# Reading a nanobody interface, one replacement at a time

The starting design is a 123-residue nanobody that sits against a TfoX N-terminal domain-containing protein from Actinomycetes, using all three of its complementarity-determining regions (CDRs) and part of its framework.

Target: MTYDEGLAQRIRERLGEQPAVTEKRMFGGLAFLLHGNMTVAVSDEEVVVRVGTDGSEQALARPEARPMDFTGRPMRGWVTVSGPALAEDAVLDHWITTAVAFADTLPPK

Starting design: DVQLVESGGGLVQPGGSLRLSCAASGFTSSIAEMGWFRQAPGKEREFIGAISLDEGLIFYAVSVKGRFTISRDNSKNTLYLQMNSLRPEDTAVYYCAARIYFTTGTLTATAYWGQGTLVTVSS

Here is the predicted structure of the unmutated complex.
């Protein structure tokens, strides 16, 4: 098990039980998909949030967010959010709302 | 014949670097993700990092963040692990793994594993 199951459950509750939301286990964590599009993923104690290329600058203005650039190249449209900051419900709510808002702009898969 | 073949292991001094390769062949279904794991003697297999091929997302274990980099050569279906700033605790057999999609589009529980390549970090 390579992800915080408690954090995953808090995300699951906020996305709600609905047909559009599915989960996908990965080697490194758990991904949540909205209409077949990966929206957020939990890896270890961190959350990777899809914000879109246009939303990246605003997302990275927050202190808990970092670029997803561990490959030496930034991965545009995604940010990593630190686990300790997500202990606060208001912070988690913000990032889930942000992720869902972007996912709603994507065509269903 | 489905195969994952790791290479590039060897003996290296602390602080050194190695690049591991994993050549994938024989897959008839789409590969959904590829990853690296390692197993030190007497320990359980440890997740190192993985790439989700559809989204291009790369995840790393905390123990290797900033030191290891995963990359992929799409034209040769090869996964790489660049290991920098190696430490004695990185000594292990390193394994490549892959999962494919079922025909229904869901990720398989079935993972394919390579034979492993030994990395020894010793002064």
């Amino acid at each position: 098990m390579t992800y915080d199951e408690g954090l995953a459950q808090r995300i699951r509750e906020r996305l709600g039980e609905q047909p559009a939301v599915t989960e996908k286990r990965m080697f490194g964590g758990l991904a949540f998909l909205l209409h077949g599009n990966m929206t957020v993923a939990v890896s270890d104690e961190e959350v990777v949030v899809r914000v879109g290329t246009d939303g990246s600058e605003q997302a990275l203005a927050r202190p808990e967010a970092r670029p997803m650039d561990f490959t030496g190249r930034p991965m545009r449209g995604w940010v990593t959010v630190s686990g300790p900051a997500l202990a606060e419900d208001a912070v988690l709510d913000h990032w889930i709302t942000t992720a869902v808002a972007f996912a709603d702009t994507l065509p269903p898969k | 014949d489905v195969q994952l073949v790791e290479s590039g292991g060897g003996l290296v001094q602390p602080g050194g670097s190695l690049r591991l390769s994993c050549a994938a062949s024989g897959f008839t279904s789409s590969i959904a993700e590829m990853g690296w794991f390692r197993q030190a003697p007497g320990k359980e297999r440890e997740f190192i990092g993985a790439i989700s091929l559809d989204e291009g997302l790369i995840f790393y274990a905390v123990s290797v963040k900033g030191r290891f980099t995963i990359s992929r050569d799409n034209s040769k279906n090869t996964l790489y692990l660049q290991m920098n700033s190696l430490r004695p605790e990185d000594t292990a057999v390193y394994y490549c793994a892959a999962r494919i999609y079922f025909t229904t589009g869901t990720l398989t529980a079935t993972a394919y594993w390579g034979q492993g390549t030994l990395v020894t970090v010793s002064s």

Every structure and every effect on binding described here comes from computation, not experiment. Residues are numbered sequentially along each chain, not by an antibody scheme.

The target presents Phe27 on a loop, and the binder surrounds it with Glu33, Phe37, Phe47, Ala50, Ala97, Arg99 and Ala111. Nearby, CDR2 lies across a largely hydrophobic target surface that includes Met26, Met38, Val48, Met68 and Trp78. Each variant makes one binder replacement in the reference, the best design so far.

## Glutamate 33 to arginine

In CDR1, Glu33 rests against target Met26 and Phe27 and hydrogen-bonds to the Phe27 backbone. Where does the arginine variant land relative to the reference?

Prediction: Far below it.

No reliable pose emerges. A longer, positive side chain probably cannot fit here or take over glutamate's role as a hydrogen-bond acceptor.

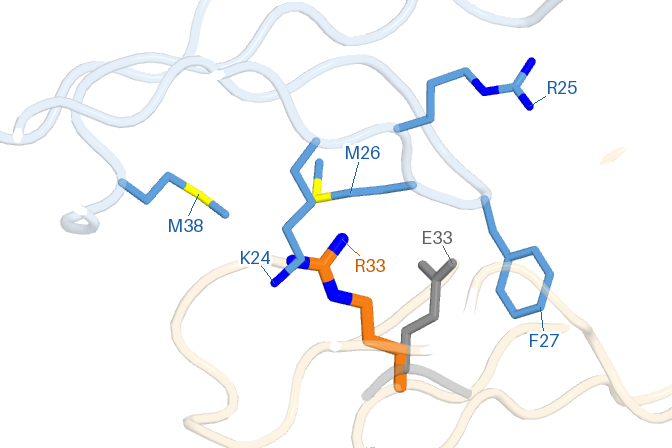
Glutamate 33 (gray) to arginine (orange), laid onto the earlier pose, with target residues including Met26 and Phe27 in blue. Each close-up shows one of several predicted models, with close polar atoms joined by dashes; a bond that most other predictions lack is treated as absent in the text.

## Alanine 50 to valine

Ala50 in CDR2 touches target Phe27. Is the valine variant a stronger binder than the reference, or a weaker one?

Prediction: A weaker one.

Its placement is uncertain, but valine's extra methyl groups may crowd the target's ring.

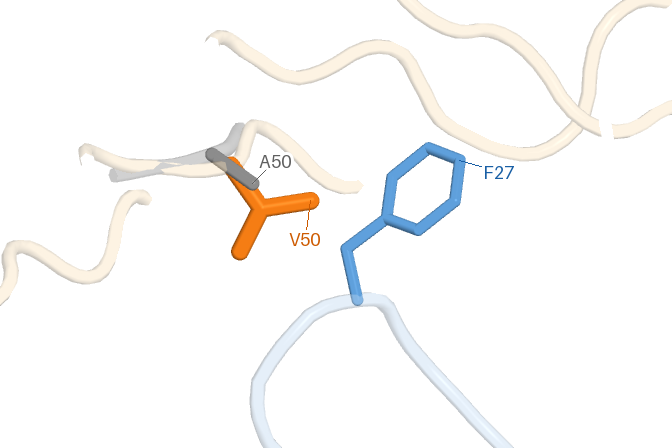
Alanine 50 to valine, beside target Phe27.

## Leucine 57 to isoleucine

Leu57 in CDR2 nestles among target Met38, Met68, Met75 and Trp78. In which direction does isoleucine shift affinity?

Prediction: Neither; affinity is likely unchanged.

Isoleucine keeps the same partners, suggesting that this patch tolerates different branching at the same size. Leucine stays.

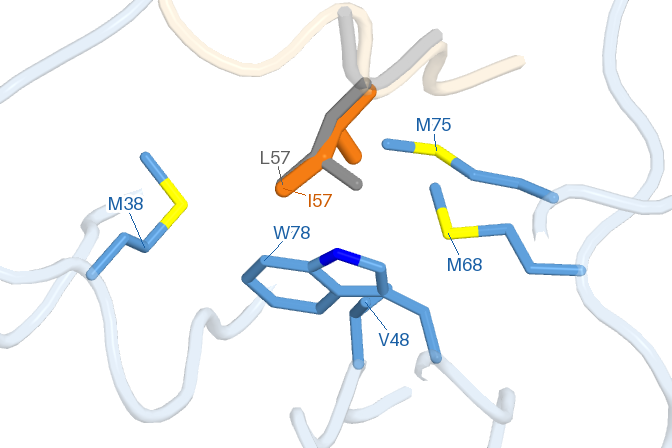
Leucine 57 to isoleucine, among target Met38, Met68, Met75 and Trp78.

## Glycine 56 to valine

Gly56 in CDR2 only grazes target Met75. Is the valine variant worse at binding than the reference?

Prediction: Yes, it is worse.

The model finds no dependable arrangement. The loop may need glycine's backbone freedom, which a branched side chain restricts.

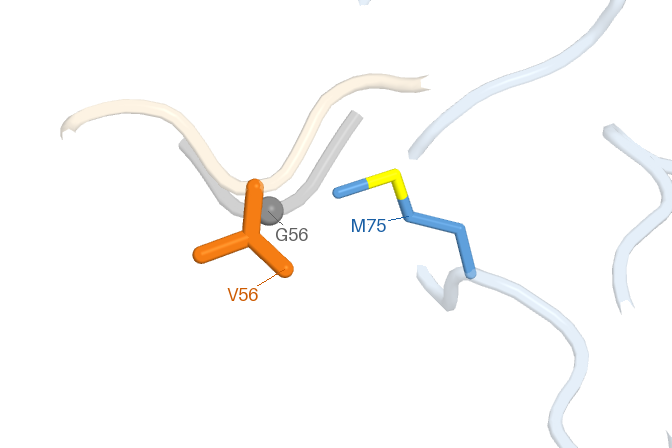
Glycine 56 to valine, near target Met75.

## Threonine 110 to leucine

Thr110 in CDR3 makes no lasting contact with the target. Is leucine an improvement?

Prediction: No, the two are roughly equal.

Leucine does not engage the target either, which probably explains the tie. Threonine stays.

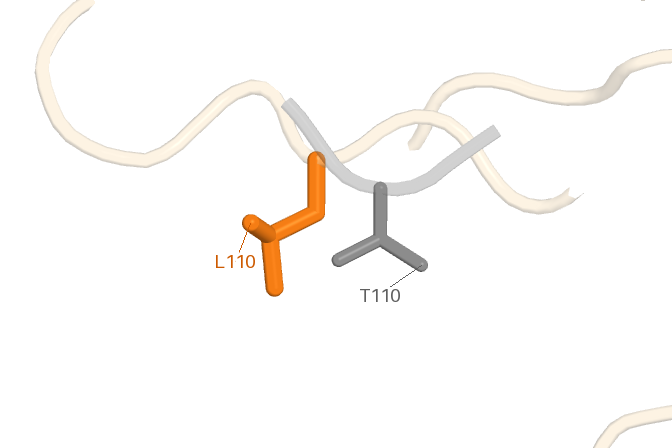
Threonine 110 to leucine, with no target residue close enough to draw.

## Isoleucine 58 to histidine

Ile58 in CDR2 leans on target Thr71. What happens to binding if we put histidine here?

Prediction: It is roughly unchanged.

Histidine merely brushes target Met68, and binder Phe59 loses touch with target Val48. The lost contacts seem to matter little, and the reference stands.

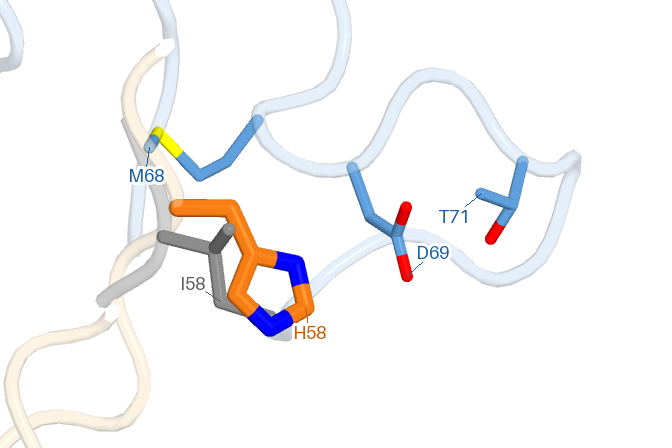
Isoleucine 58 to histidine, with target Met68, Asp69 and Thr71.

## Aspartate 54 to glutamate

Asp54 in CDR2 scarcely reaches target Lys24. Where does the glutamate variant land relative to the reference?

Prediction: Above it.

Glu54 forms a salt bridge with target Lys109, and binder Tyr101 now settles against target Lys24. The extra methylene probably brings the same negative charge within reach of a partner. This variant becomes the reference.

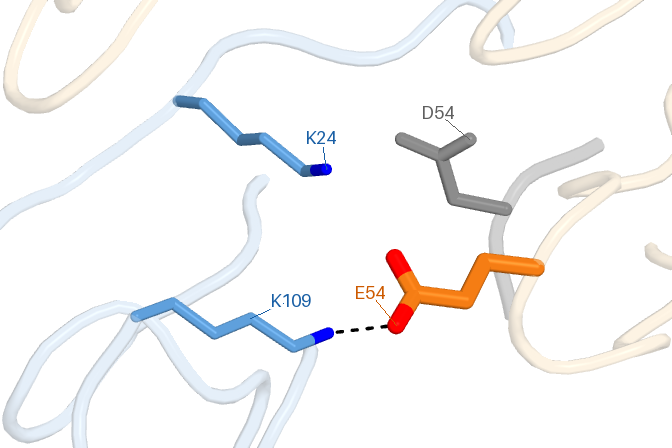
Aspartate 54 to glutamate, with target Lys24 and Lys109.

## Phenylalanine 59 to asparagine

Phe59 in CDR2 lies against target Met26, Ser43 and Val48. Does asparagine make a stronger binder or a weaker one?

Prediction: A much weaker one.

The variant cannot be placed with confidence. A small polar amide presumably fails to cover the mostly nonpolar surface beneath the ring.

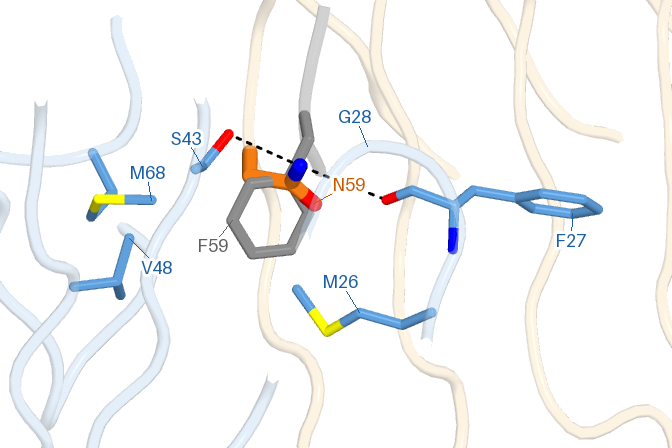
Phenylalanine 59 to asparagine, with target Met26, Ser43, Val48 and Met68.

## Leucine 57 to phenylalanine

In the current reference, Leu57 contacts target Val48, Met68 and Trp78. Which way does phenylalanine move affinity?

Prediction: Downward; affinity likely drops sharply.

No trustworthy pose results. Since isoleucine is tolerated, the likely trouble is the size and rigidity of the ring: being hydrophobic is not enough.

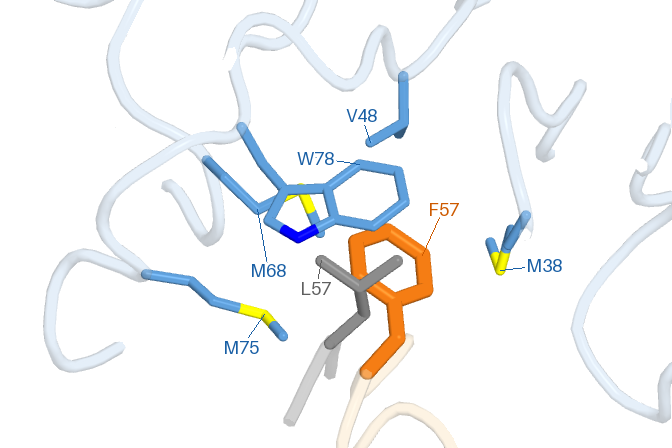
Leucine 57 to phenylalanine, among target Met38, Val48, Met68 and Trp78.

## Alanine 98 to leucine

Ala98 in CDR3 has only a glancing contact with target Phe27. Does the leucine variant bind worse than the reference?

Prediction: No, it binds better.

Leucine's own contact remains marginal. Elsewhere, binder Arg99 gains a hydrogen bond to the backbone of target Arg25, while binder Lys65 loses its salt bridge to target Glu46 and binder Ala111 leaves target Phe27. The benefit may be indirect, through a repositioned CDR3. Leu98 is carried forward.

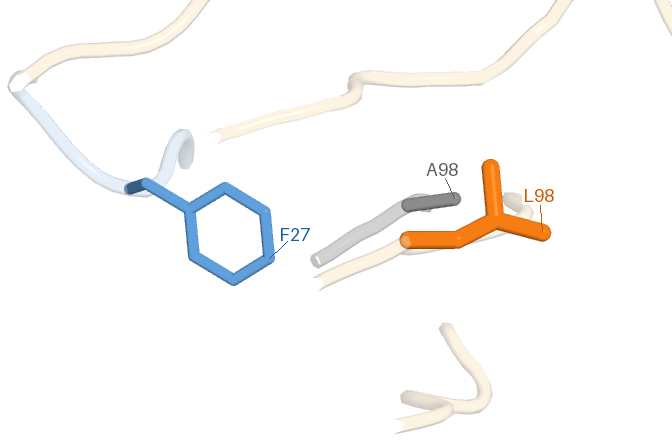
Alanine 98 to leucine, near target Phe27.

## Glutamate 55 to glutamine

Glu55 in CDR2 rests on target Met38 and Trp78. Is glutamine an improvement on the reference?

Prediction: No, a large step backward.

Glutamine keeps those contacts. Binder Ile58 loses contact with target Phe70, and binder Lys65 regains its bridge to target Glu46. These shifts do not readily explain so large a loss. The missing charge may matter, since Glu55 pairs with target Lys24 in the starting design.

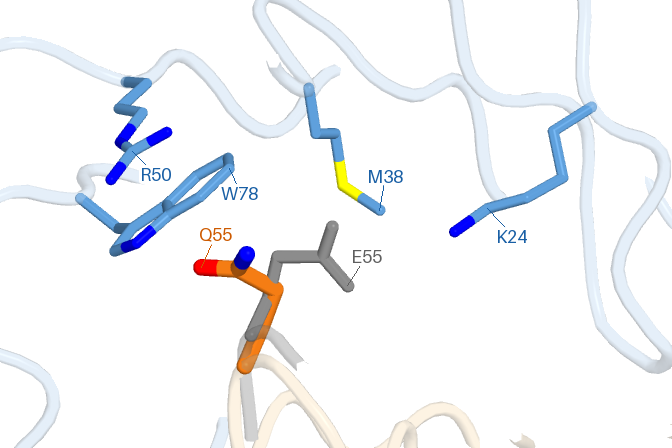
Glutamate 55 to glutamine, with target Lys24, Met38, Arg50 and Trp78.

## Glutamate 33 to leucine

Glu33 still touches target Met26 and Phe27 and bonds to the latter's backbone. What happens to binding with leucine?

Prediction: It gets far weaker.

The model settles on no clear pose. Both arginine and leucine fare badly here, which suggests that the position needs a hydrogen-bond acceptor as well as a good fit.

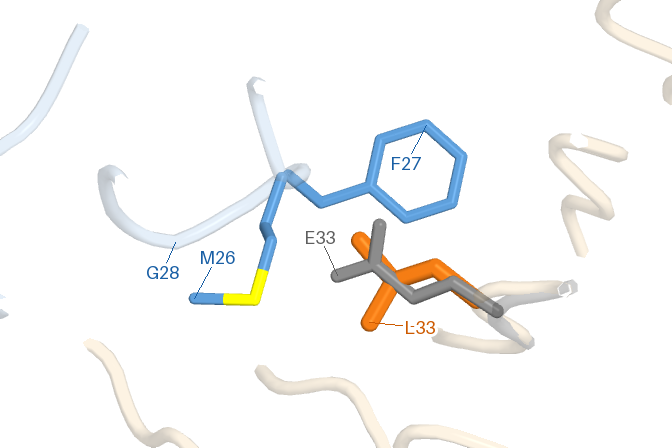
Glutamate 33 to leucine, laid onto the earlier pose, with target Met26, Phe27 and Gly28.

## Methionine 34 to asparagine

Met34 in CDR1 just skims target Phe27. Where does the asparagine variant land?

Prediction: On par with the reference.

Asn34 has no consistent target contact, and the bridge from binder Lys65 to target Glu46 returns without evident benefit. The position seems peripheral to binding, and methionine stays.

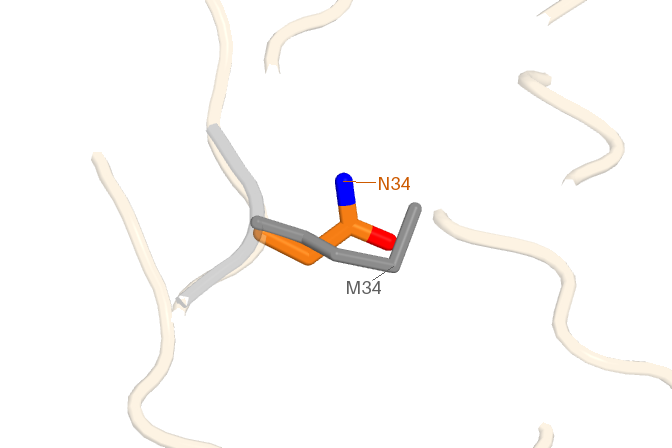
Methionine 34 to asparagine, with no target residue near enough to show.

## Tyrosine 101 to phenylalanine

Tyr101 in CDR3 lies along target Lys24 and Arg25 and hydrogen-bonds to the Arg25 backbone. Is the phenylalanine variant stronger or weaker?

Prediction: Much weaker.

The ring keeps its neighbours, but the hydrogen bond is gone. Only the hydroxyl is removed, so that bond probably accounts for the difference.

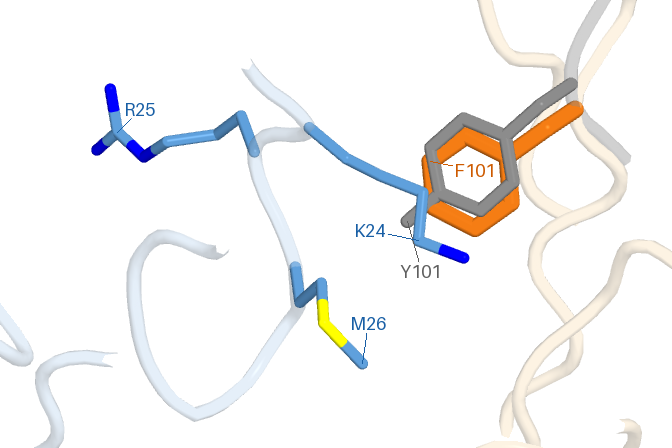
Tyrosine 101 to phenylalanine, with target Lys24, Arg25 and Met26.

## Alanine 111 to aspartate

Ala111 in CDR3 no longer makes a stable target contact. In which direction does aspartate shift affinity?

Prediction: Upward; affinity likely rises.

Asp111 touches target Phe27 only lightly, so the contacts leave the gain unexplained; an effect on loop shape is possible. This variant becomes the reference.

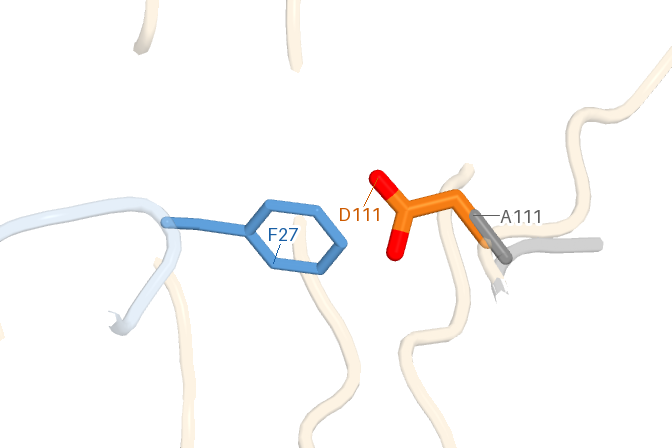
Alanine 111 to aspartate, near target Phe27.

## Arginine 99 to phenylalanine

Arg99 in CDR3 flanks target Phe27 and hydrogen-bonds to the backbone of target Arg25. Is the phenylalanine variant worse at binding?

Prediction: Yes, far worse.

No convincing pose remains. Phenylalanine cannot donate that hydrogen bond, and its ring may not fit where the flexible arginine does.

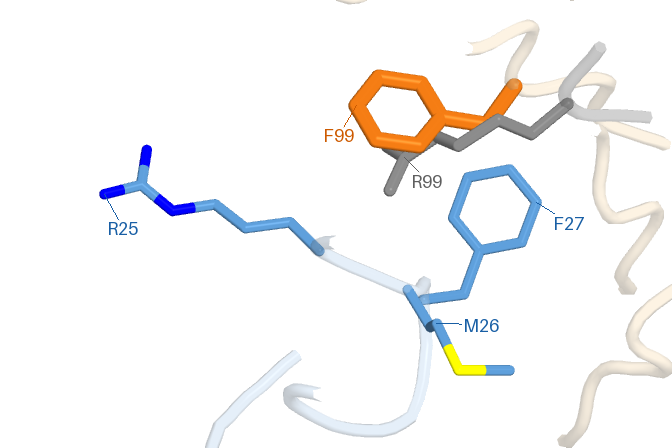
Arginine 99 to phenylalanine, with target Arg25, Met26 and Phe27.

## The final design

The best design combines aspartate 54 to glutamate, alanine 98 to leucine and alanine 111 to aspartate. It is predicted to bind far better than the start, with a confidently modelled interface.

Final design: DVQLVESGGGLVQPGGSLRLSCAASGFTSSIAEMGWFRQAPGKEREFIGAISLEEGLIFYAVSVKGRFTISRDNSKNTLYLQMNSLRPEDTAVYYCALRIYFTTGTLTATDYWGQGTLVTVSS

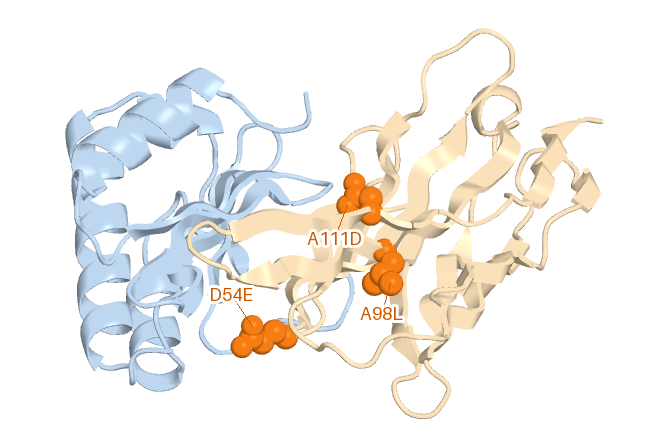
The final complex, with the target pale blue, the binder pale orange and the side chains that differ from the start as orange spheres.

## What does this target want from a binder?

The predictions favor a snug pocket around target Phe27, lined by binder Phe37 and Phe47 and with a small side chain at position 50. They also favor side chains that hydrogen-bond to the nearby target backbone: glutamate at binder position 33, arginine at 99 and tyrosine at 101.

In CDR2, they favor leucine or isoleucine at 57 and phenylalanine at 59 against the target's methionine-rich surface, glycine at 56, and glutamates at 54 and 55, with Glu54 reaching target Lys109. Binder Leu98 and Asp111 help too, perhaps by shaping CDR3, while positions 34, 58 and 110 tolerate the replacements tried.

The changes to avoid, on these predictions, are added bulk at binder positions 50, 56 and 57, a small polar residue at 59, loss of the charge at 55, and any replacement that gives up a hydrogen bond to the target's backbone.